# A nanobody against ribosomal protein uL23

The starting design is a nanobody that rests all three of its binding loops (CDRs) on the large ribosomal subunit protein uL23 of Picrophilus torridus.

Target: MDYIISPIVTEKTTLMMEKENKITFLVNRKATKEAIKNEVEARFNVKVAKVNMMIAKNGKKAIVTLAKDFSAEEVGGRMGIF

Starting nanobody: QVQLVESGGGLVQAGGSLRLSCGASGTGFSPIAMGWYRQASGKQRELVASITFFGDTEYADSVKGRFTISRDNAKNTVYLQMNSLKPEDTAVYYCKAEVFLDDEPYDYWGQGTQVTVSS

The predicted pose of the binder on its target:
């Protein structure tokens, strides 16, 4: 049901929101690209263009690129990370 | 480094209320979840309440209906409103933050604040 655990907020990921329209999430290790896309679209009422997954030693990360008509920076503001 | 700053503890009569605050400060971290634990003298530290980044809460059964946890993500601050306090709520209350720092998860703990409920 809920695969997204939290946003990952660092200087690098903040620049990616501003410059590349991308949001980075810590996600459940069982999450798939399609599951993350669906959850992001449902939670934030946006369209997702691409999801890149990275498996790390201590978890799984998803870098989500929003479709051009939607702003990662605006979504970040709604999450309260600015 | 992440620093936790707690406030709001003290002495209160049974039936009274207290509000605890805990702010997390530092750079380059992402707070996954925050919460409160307590430890009464001679007992193990126990969860009181926790809240995730997206607002999902968990409460110990002994405090349900009396305590309310909330958070302000922009300030990385968590609050615990404690109502209808009982002598058995007397304990040191510790703030905990689960954070993502430099792509690694870490747990941070505050120094603790004493809450004493007199009958």
């Amino acid at each position: 049901m809920d695969y997204i655990i939290s946003p990952i907020v660092t200087e690098k990921t903040t620049l990616m929101m501003e410059k590349e329209n991308k949001i980075t999430f810590l996600v459940n290790r069982k999450a798939t690209k399609e599951a993350i896309k669906n959850e992001v679209e449902a939670r934030f009422n946006v369209k997702v263009a691409k999801v890149n997954m990275m498996i790390a030693k201590n978890g799984k990360k998803a870098i989500v690129t929003l479709a051009k008509d939607f702003s990662a920076e605006e979504v970040g503001g709604r999450m309260g990370i600015f | 480094q992440v620093q936790l700053v707690e406030s709001g503890g003290g002495l209160v009569q049974a039936g009274g209320s207290l509000r605890l605050s805990c702010g997390a400060s530092g750079t380059g971290f992402s707070p996954i979840a925050m919460g409160w634990y307590r430890q009464a003298s001679g007992k193990q530290r126990e969860l009181v309440a926790s809240i995730t980044f997206f607002g999902d809460t968990e409460y110990a059964d002994s405090v349900k209906g009396r305590f309310t946890i909330s958070r302000d993500n922009a300030k990385n601050t968590v609050y615990l409103q404690m109502n209808s306090l009982k002598p058995e709520d007397t304990a040191v209350y510790y703030c905990k933050a689960e954070v993502f720092l430099d792509d690694e998860p870490y747990d941070y703990w505050g120094q603790g604040t004493q809450v004493t409920v007199s009958s």

Numbering runs sequentially along each chain and follows no antibody scheme. In CDR1, Ser30 hydrogen-bonds to the backbone of target Pro7. In CDR2, Phe53 and Phe54 lie against a largely nonpolar patch around target Pro7 and Met79. CDR3 reaches target Leu26 and Asn58, and its Asp103 forms a salt bridge with target Lys61.

All structures and effects here are computed, and none has been checked by experiment. Each variant is made from, and compared with, the best design so far, called the template.

## The CDR1 and CDR2 surface

What does Phe53→Trp do to a ring that contacts target Ser6, Pro7, Met79 and Ile81?

Prediction: Binding is expected to weaken, and the variant has no reliable pose. The larger indole may not fit the space.

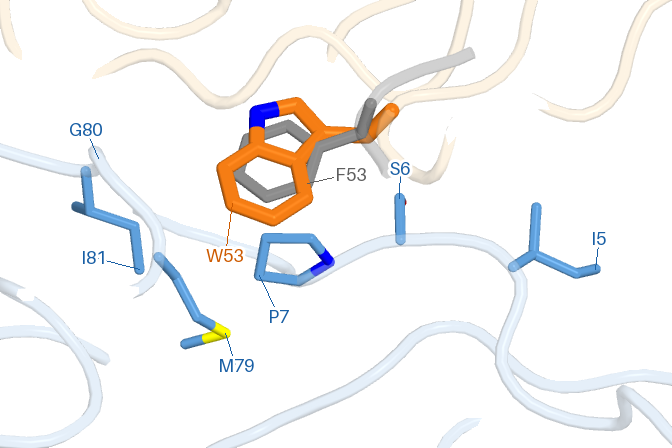
Phe53→Trp near target Ser6, Pro7, Met79 and Ile81, with the old side chain gray, the new one orange and target residues blue. The close-ups each come from a single predicted structure, whose polar contacts are dashed; the discussion ignores those that don't recur across predictions.

What about Pro31→Ile, at a position without steady target contact?

Prediction: The mutation is predicted to strengthen binding and enters the template. Ile31 only grazes target Ser6, while binder Glu104 gains contact with target Lys57. Removing proline's backbone constraint may let CDR1 settle better.

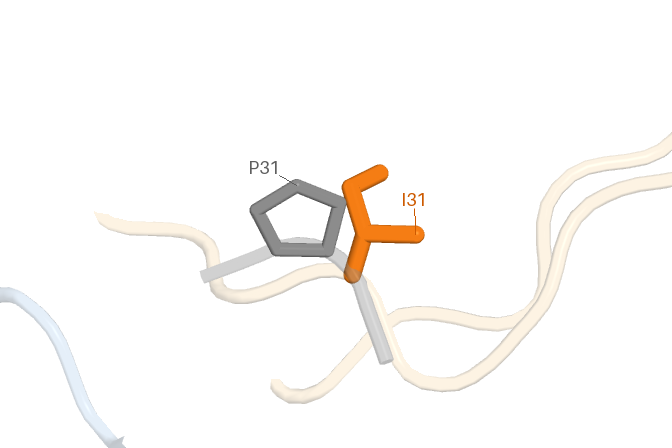
Pro31→Ile, with no target residue close enough to draw.

Binder Ile32 leans on target Leu26; how does Ile32→Met fare?

Prediction: Modelled binding is about the same, so Ile32 stays. Methionine reaches target Ile5 as well as Leu26, but binder Asn73 loses its packing against target Gly80, perhaps offsetting the gain.

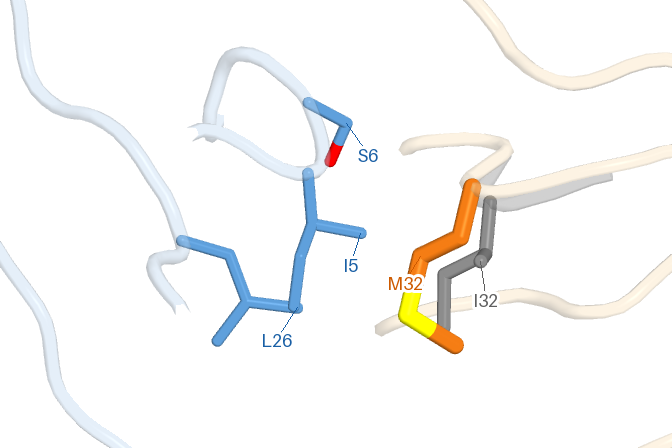
Ile32→Met near target Ile5, Ser6 and Leu26.

Binder Phe54 sits among target Ile4, Ile5, Pro7, Arg43 and Met79; what follows from Phe54→Tyr?

Prediction: This is predicted to weaken binding greatly, leaving no dependable placement. The added hydroxyl may crowd the site or be buried without a hydrogen-bond partner.

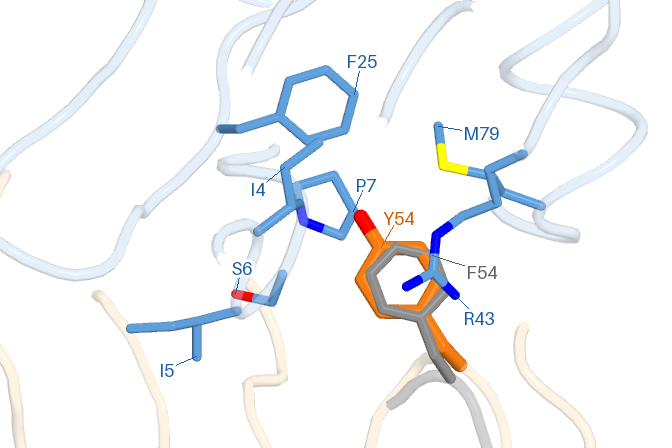
Phe54→Tyr near target Ile4, Pro7, Phe25, Arg43 and Met79.

How does Phe54→Met suit those same neighbors?

Prediction: Weaker binding is predicted, with an uncertain pose. Methionine is nonpolar, but its flexible chain probably cannot reproduce the packing of a flat ring.

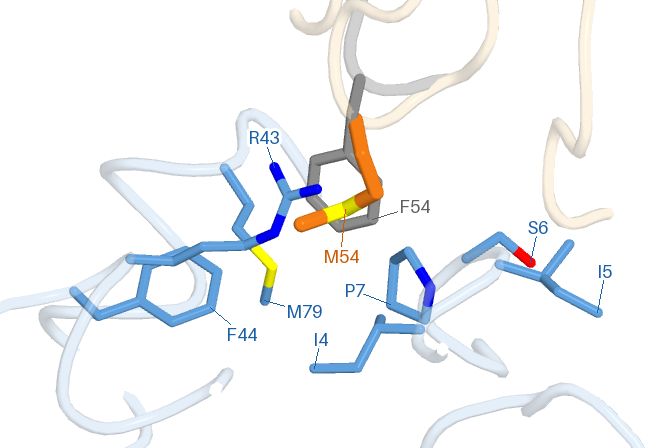
Phe54→Met near target Ile4, Pro7, Arg43, Phe44 and Met79.

## Backbone contacts of CDR1 and CDR3

In the template, Ser30 now hydrogen-bonds to the backbone of target Val9, and Tyr106 has no steady partner. What do Ser30→Asn and Tyr106→Val do together?

Prediction: The pair is predicted to weaken binding, and no clear pose emerges. Asparagine may be too long for serine's hydrogen bond, though this variant cannot separate the two mutations.

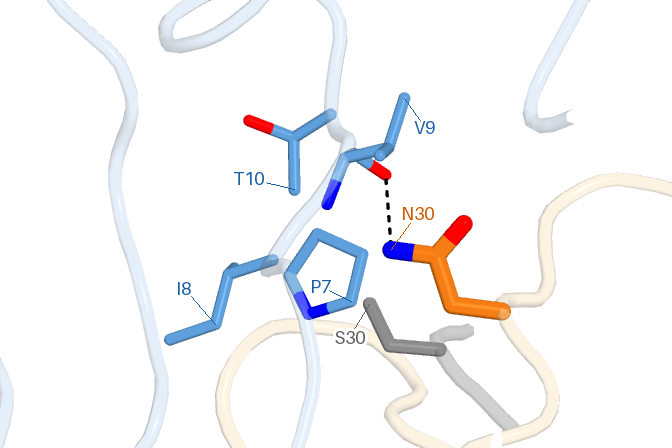
Ser30→Asn near target Pro7, Ile8, Val9 and Thr10.

What if Ser30→Asp, at that same hydrogen bond, accompanies Pro105→Ile, where proline touches target Asn58?

Prediction: Computed binding weakens, and the nanobody's position is unresolved. Charged aspartate cannot donate a hydrogen bond as serine can, which may matter, but either mutation could be responsible.

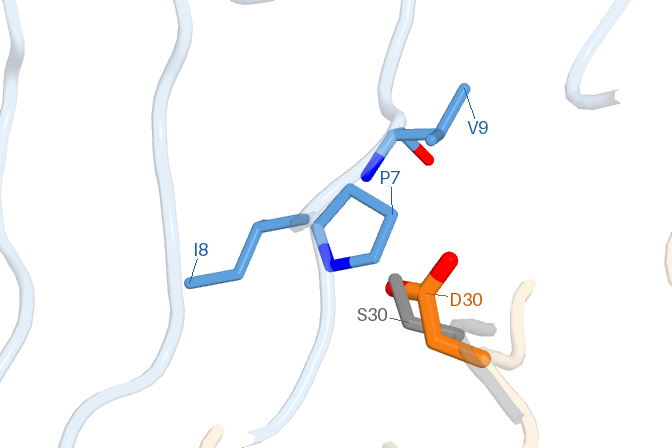
Ser30→Asp near target Pro7, Ile8 and Val9.

What does Pro105→Tyr alone do at the contact with target Asn58?

Prediction: Stronger binding is predicted, making this the template. Tyr105 packs against target Leu26 and Asn58 and hydrogen-bonds to the Asn58 backbone. Binder Glu104 trades its contact with target Lys57 for a hydrogen bond to Asn58. A ring with a polar tip plausibly suits this mixed surface.

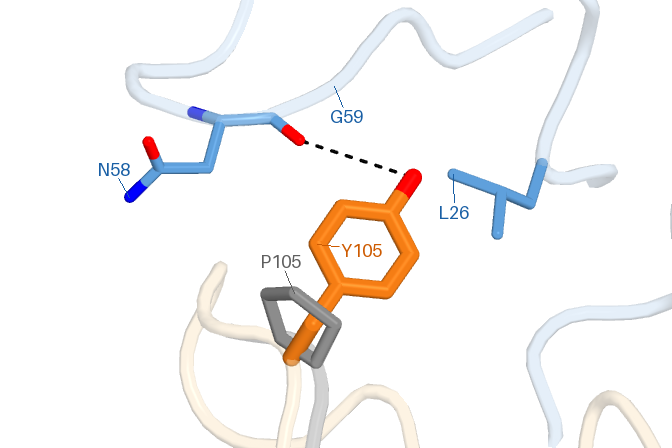
Pro105→Tyr near target Leu26, Asn58 and Gly59.

## Around the target's N-terminal strand

Binder Phe29 brushes target Val9, while binder Phe54 now contacts target Ile4, Ile5, Arg43, Phe44 and Met79. What comes of Phe29→Ile with Phe54→Asp?

Prediction: Binding is predicted to weaken sharply, without a trustworthy pose. A charge among mostly nonpolar neighbors is a likely cost, although Ile29 may contribute.

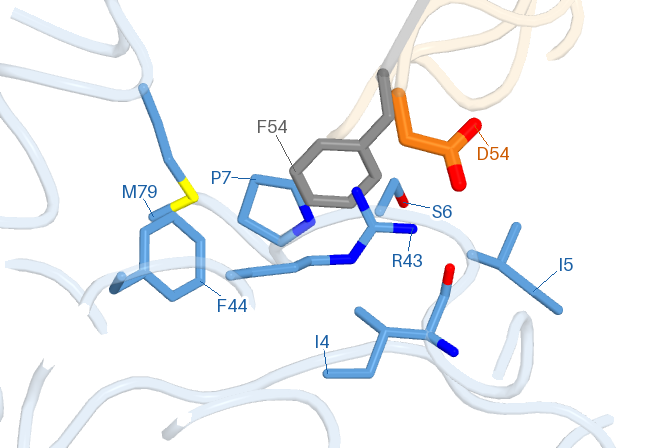
Phe54→Asp, with the variant laid onto the earlier design's pose, near target Ile4, Arg43, Phe44 and Met79.

What happens when Ser30→Tyr replaces the serine bonded to target Val9, and Phe53→Ile replaces the ring against target Ser6, Pro7, Met79 and Ile81?

Prediction: Much weaker binding is expected, and the new contacts cannot be assigned. Added bulk at 30, lost ring packing at 53, or both could explain it.

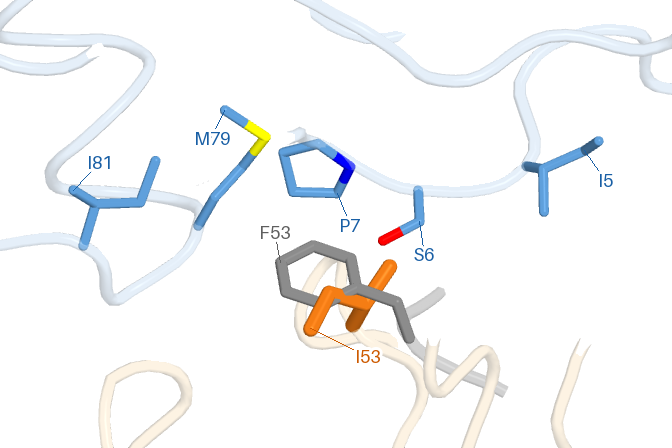
Phe53→Ile near target Ser6, Pro7, Met79 and Ile81.

How does Ile32→Leu affect the contact with target Leu26?

Prediction: Predicted binding is essentially unchanged, and the template keeps Ile32. Leucine still touches target Leu26, and binder Asp103 adds a backbone hydrogen bond to target Asn58. Position 32 seems tolerant of similarly sized nonpolar side chains.

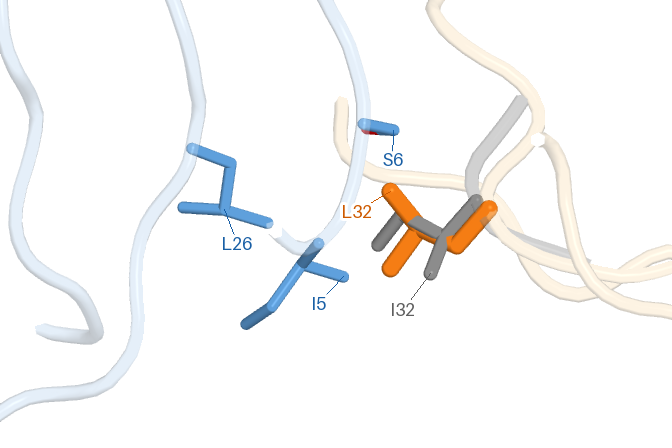
Ile32→Leu near target Ile5, Ser6 and Leu26.

What does Phe54→Gly do where the ring meets target Ile4, Ile5, Arg43, Phe44 and Met79?

Prediction: It is predicted to weaken binding, with no settled pose. Glycine and methionine both cost less than tyrosine, suggesting that lost packing is easier to bear here than an extra polar group.

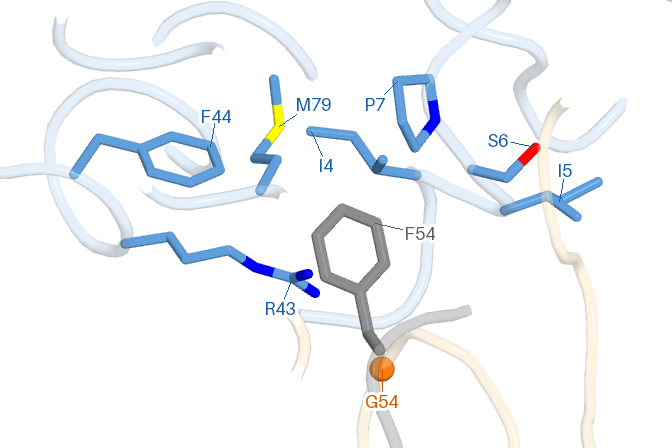
Phe54→Gly near target Ile4, Ile5, Arg43, Phe44 and Met79.

## CDR3 beside target Leu26

Binder Phe100 contacts target Ile8, Leu26 and Lys61, while binder Tyr106 has no steady contact. How do Phe100→Trp and Tyr106→Val fare?

Prediction: Together they are predicted to strengthen binding, and both join the template. Trp100 covers target Ile8, Leu26, Asn58 and Gly59, while Val106 finds no steady partner. At target Asn58, binder Asp103 gains a backbone hydrogen bond, Glu104 loses its hydrogen bond and Tyr105 loses its packing. The broader ring may explain the gain, but neither mutation is tested alone.

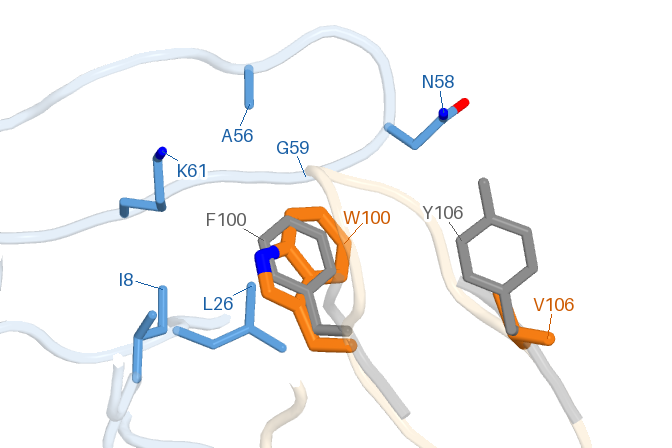
Phe100→Trp and Tyr106→Val, shown with target Ile8, Leu26, Asn58, Gly59 and Lys61.

What does Trp100→Leu do against target Ile8, Leu26, Asn58 and Gly59?

Prediction: Modelled binding weakens greatly, and the pose becomes unreliable. Leucine is probably too small to span a surface that accepts either aromatic ring.

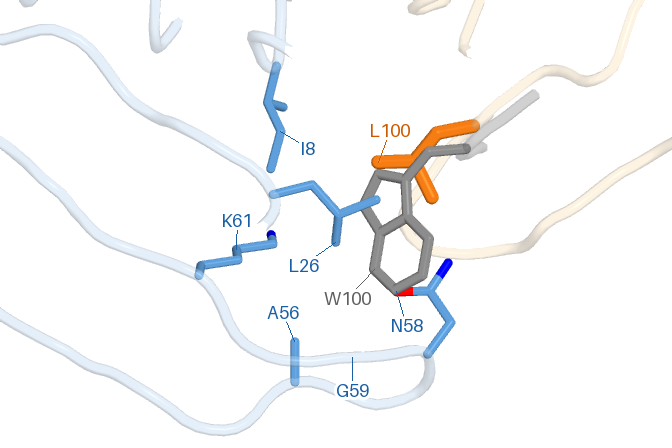
Trp100→Leu near target Ile8, Leu26, Asn58 and Gly59.

## Polar positions in CDR2 and CDR1

Binder Thr52 makes no steady target contact; what does Thr52→Lys do?

Prediction: The mutation is predicted to strengthen binding and is carried forward. Lys52 also lacks a steady partner, although binder Ile32 now reaches target Ile5. The contacts do not clearly explain the gain.

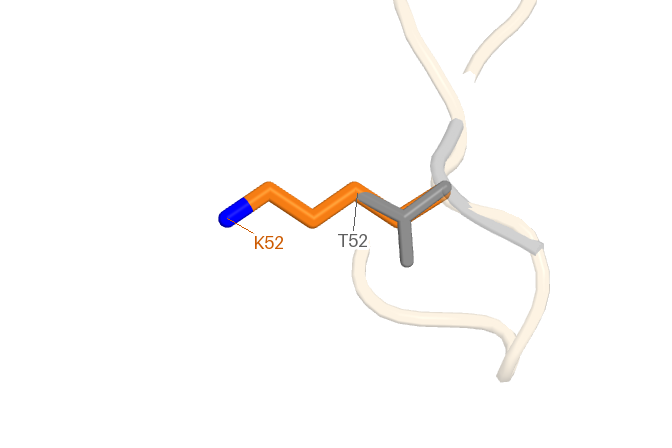
Thr52→Lys, with no target residue close enough to draw.

What does Ser30→Arg do at the hydrogen bond to the backbone of target Val9?

Prediction: Far weaker binding is predicted, with no convincing pose, so Ser30 stays. Every replacement tried here is larger than serine, and a close approach to the target backbone may leave too little room.

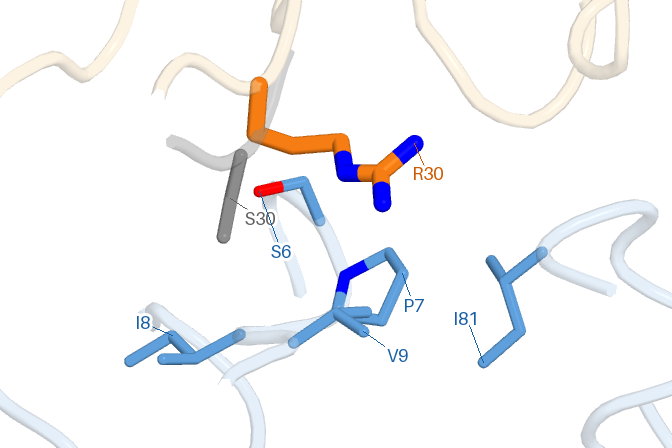
Ser30→Arg near target Ser6, Pro7, Ile8, Val9 and Ile81.

## The whole interface

The best design carries Pro31→Ile, Thr52→Lys, Phe100→Trp, Pro105→Tyr and Tyr106→Val. It is predicted to bind far more strongly than the starting design, with a confidently modelled interface.

Final nanobody: QVQLVESGGGLVQAGGSLRLSCGASGTGFSIIAMGWYRQASGKQRELVASIKFFGDTEYADSVKGRFTISRDNAKNTVYLQMNSLKPEDTAVYYCKAEVWLDDEYVDYWGQGTQVTVSS

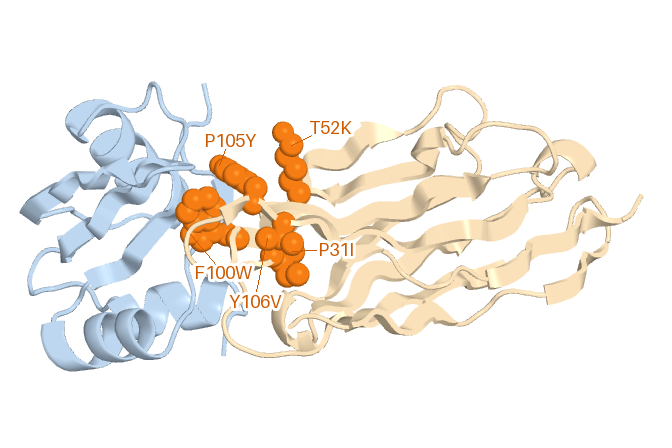
The final complex, with the target pale blue, the binder pale orange and side chains that differ from the start as orange spheres.

The predictions favor a binder with aromatic rings on two target patches. Around target Pro7 and Met79, they prefer phenylalanine at binder positions 53 and 54. Around target Leu26, they favor a broad ring at 100, tyrosine at 105 and a medium nonpolar side chain at 32. They also favor Ile31 and Lys52, possibly for indirect reasons.

Polar contacts complete the modelled interface: binder Ser30 bonds to the backbone of target Val9, binder Asp103 pairs with target Lys61, and framework Asn73 and Ala74 bond to the backbone of target Met79 and Gly80. Of these, only position 30 is varied, and small serine fares best. The predictions argue against bulk at 30, tryptophan at 53, added polarity or loss of the ring at 54, and a smaller aliphatic side chain at 100.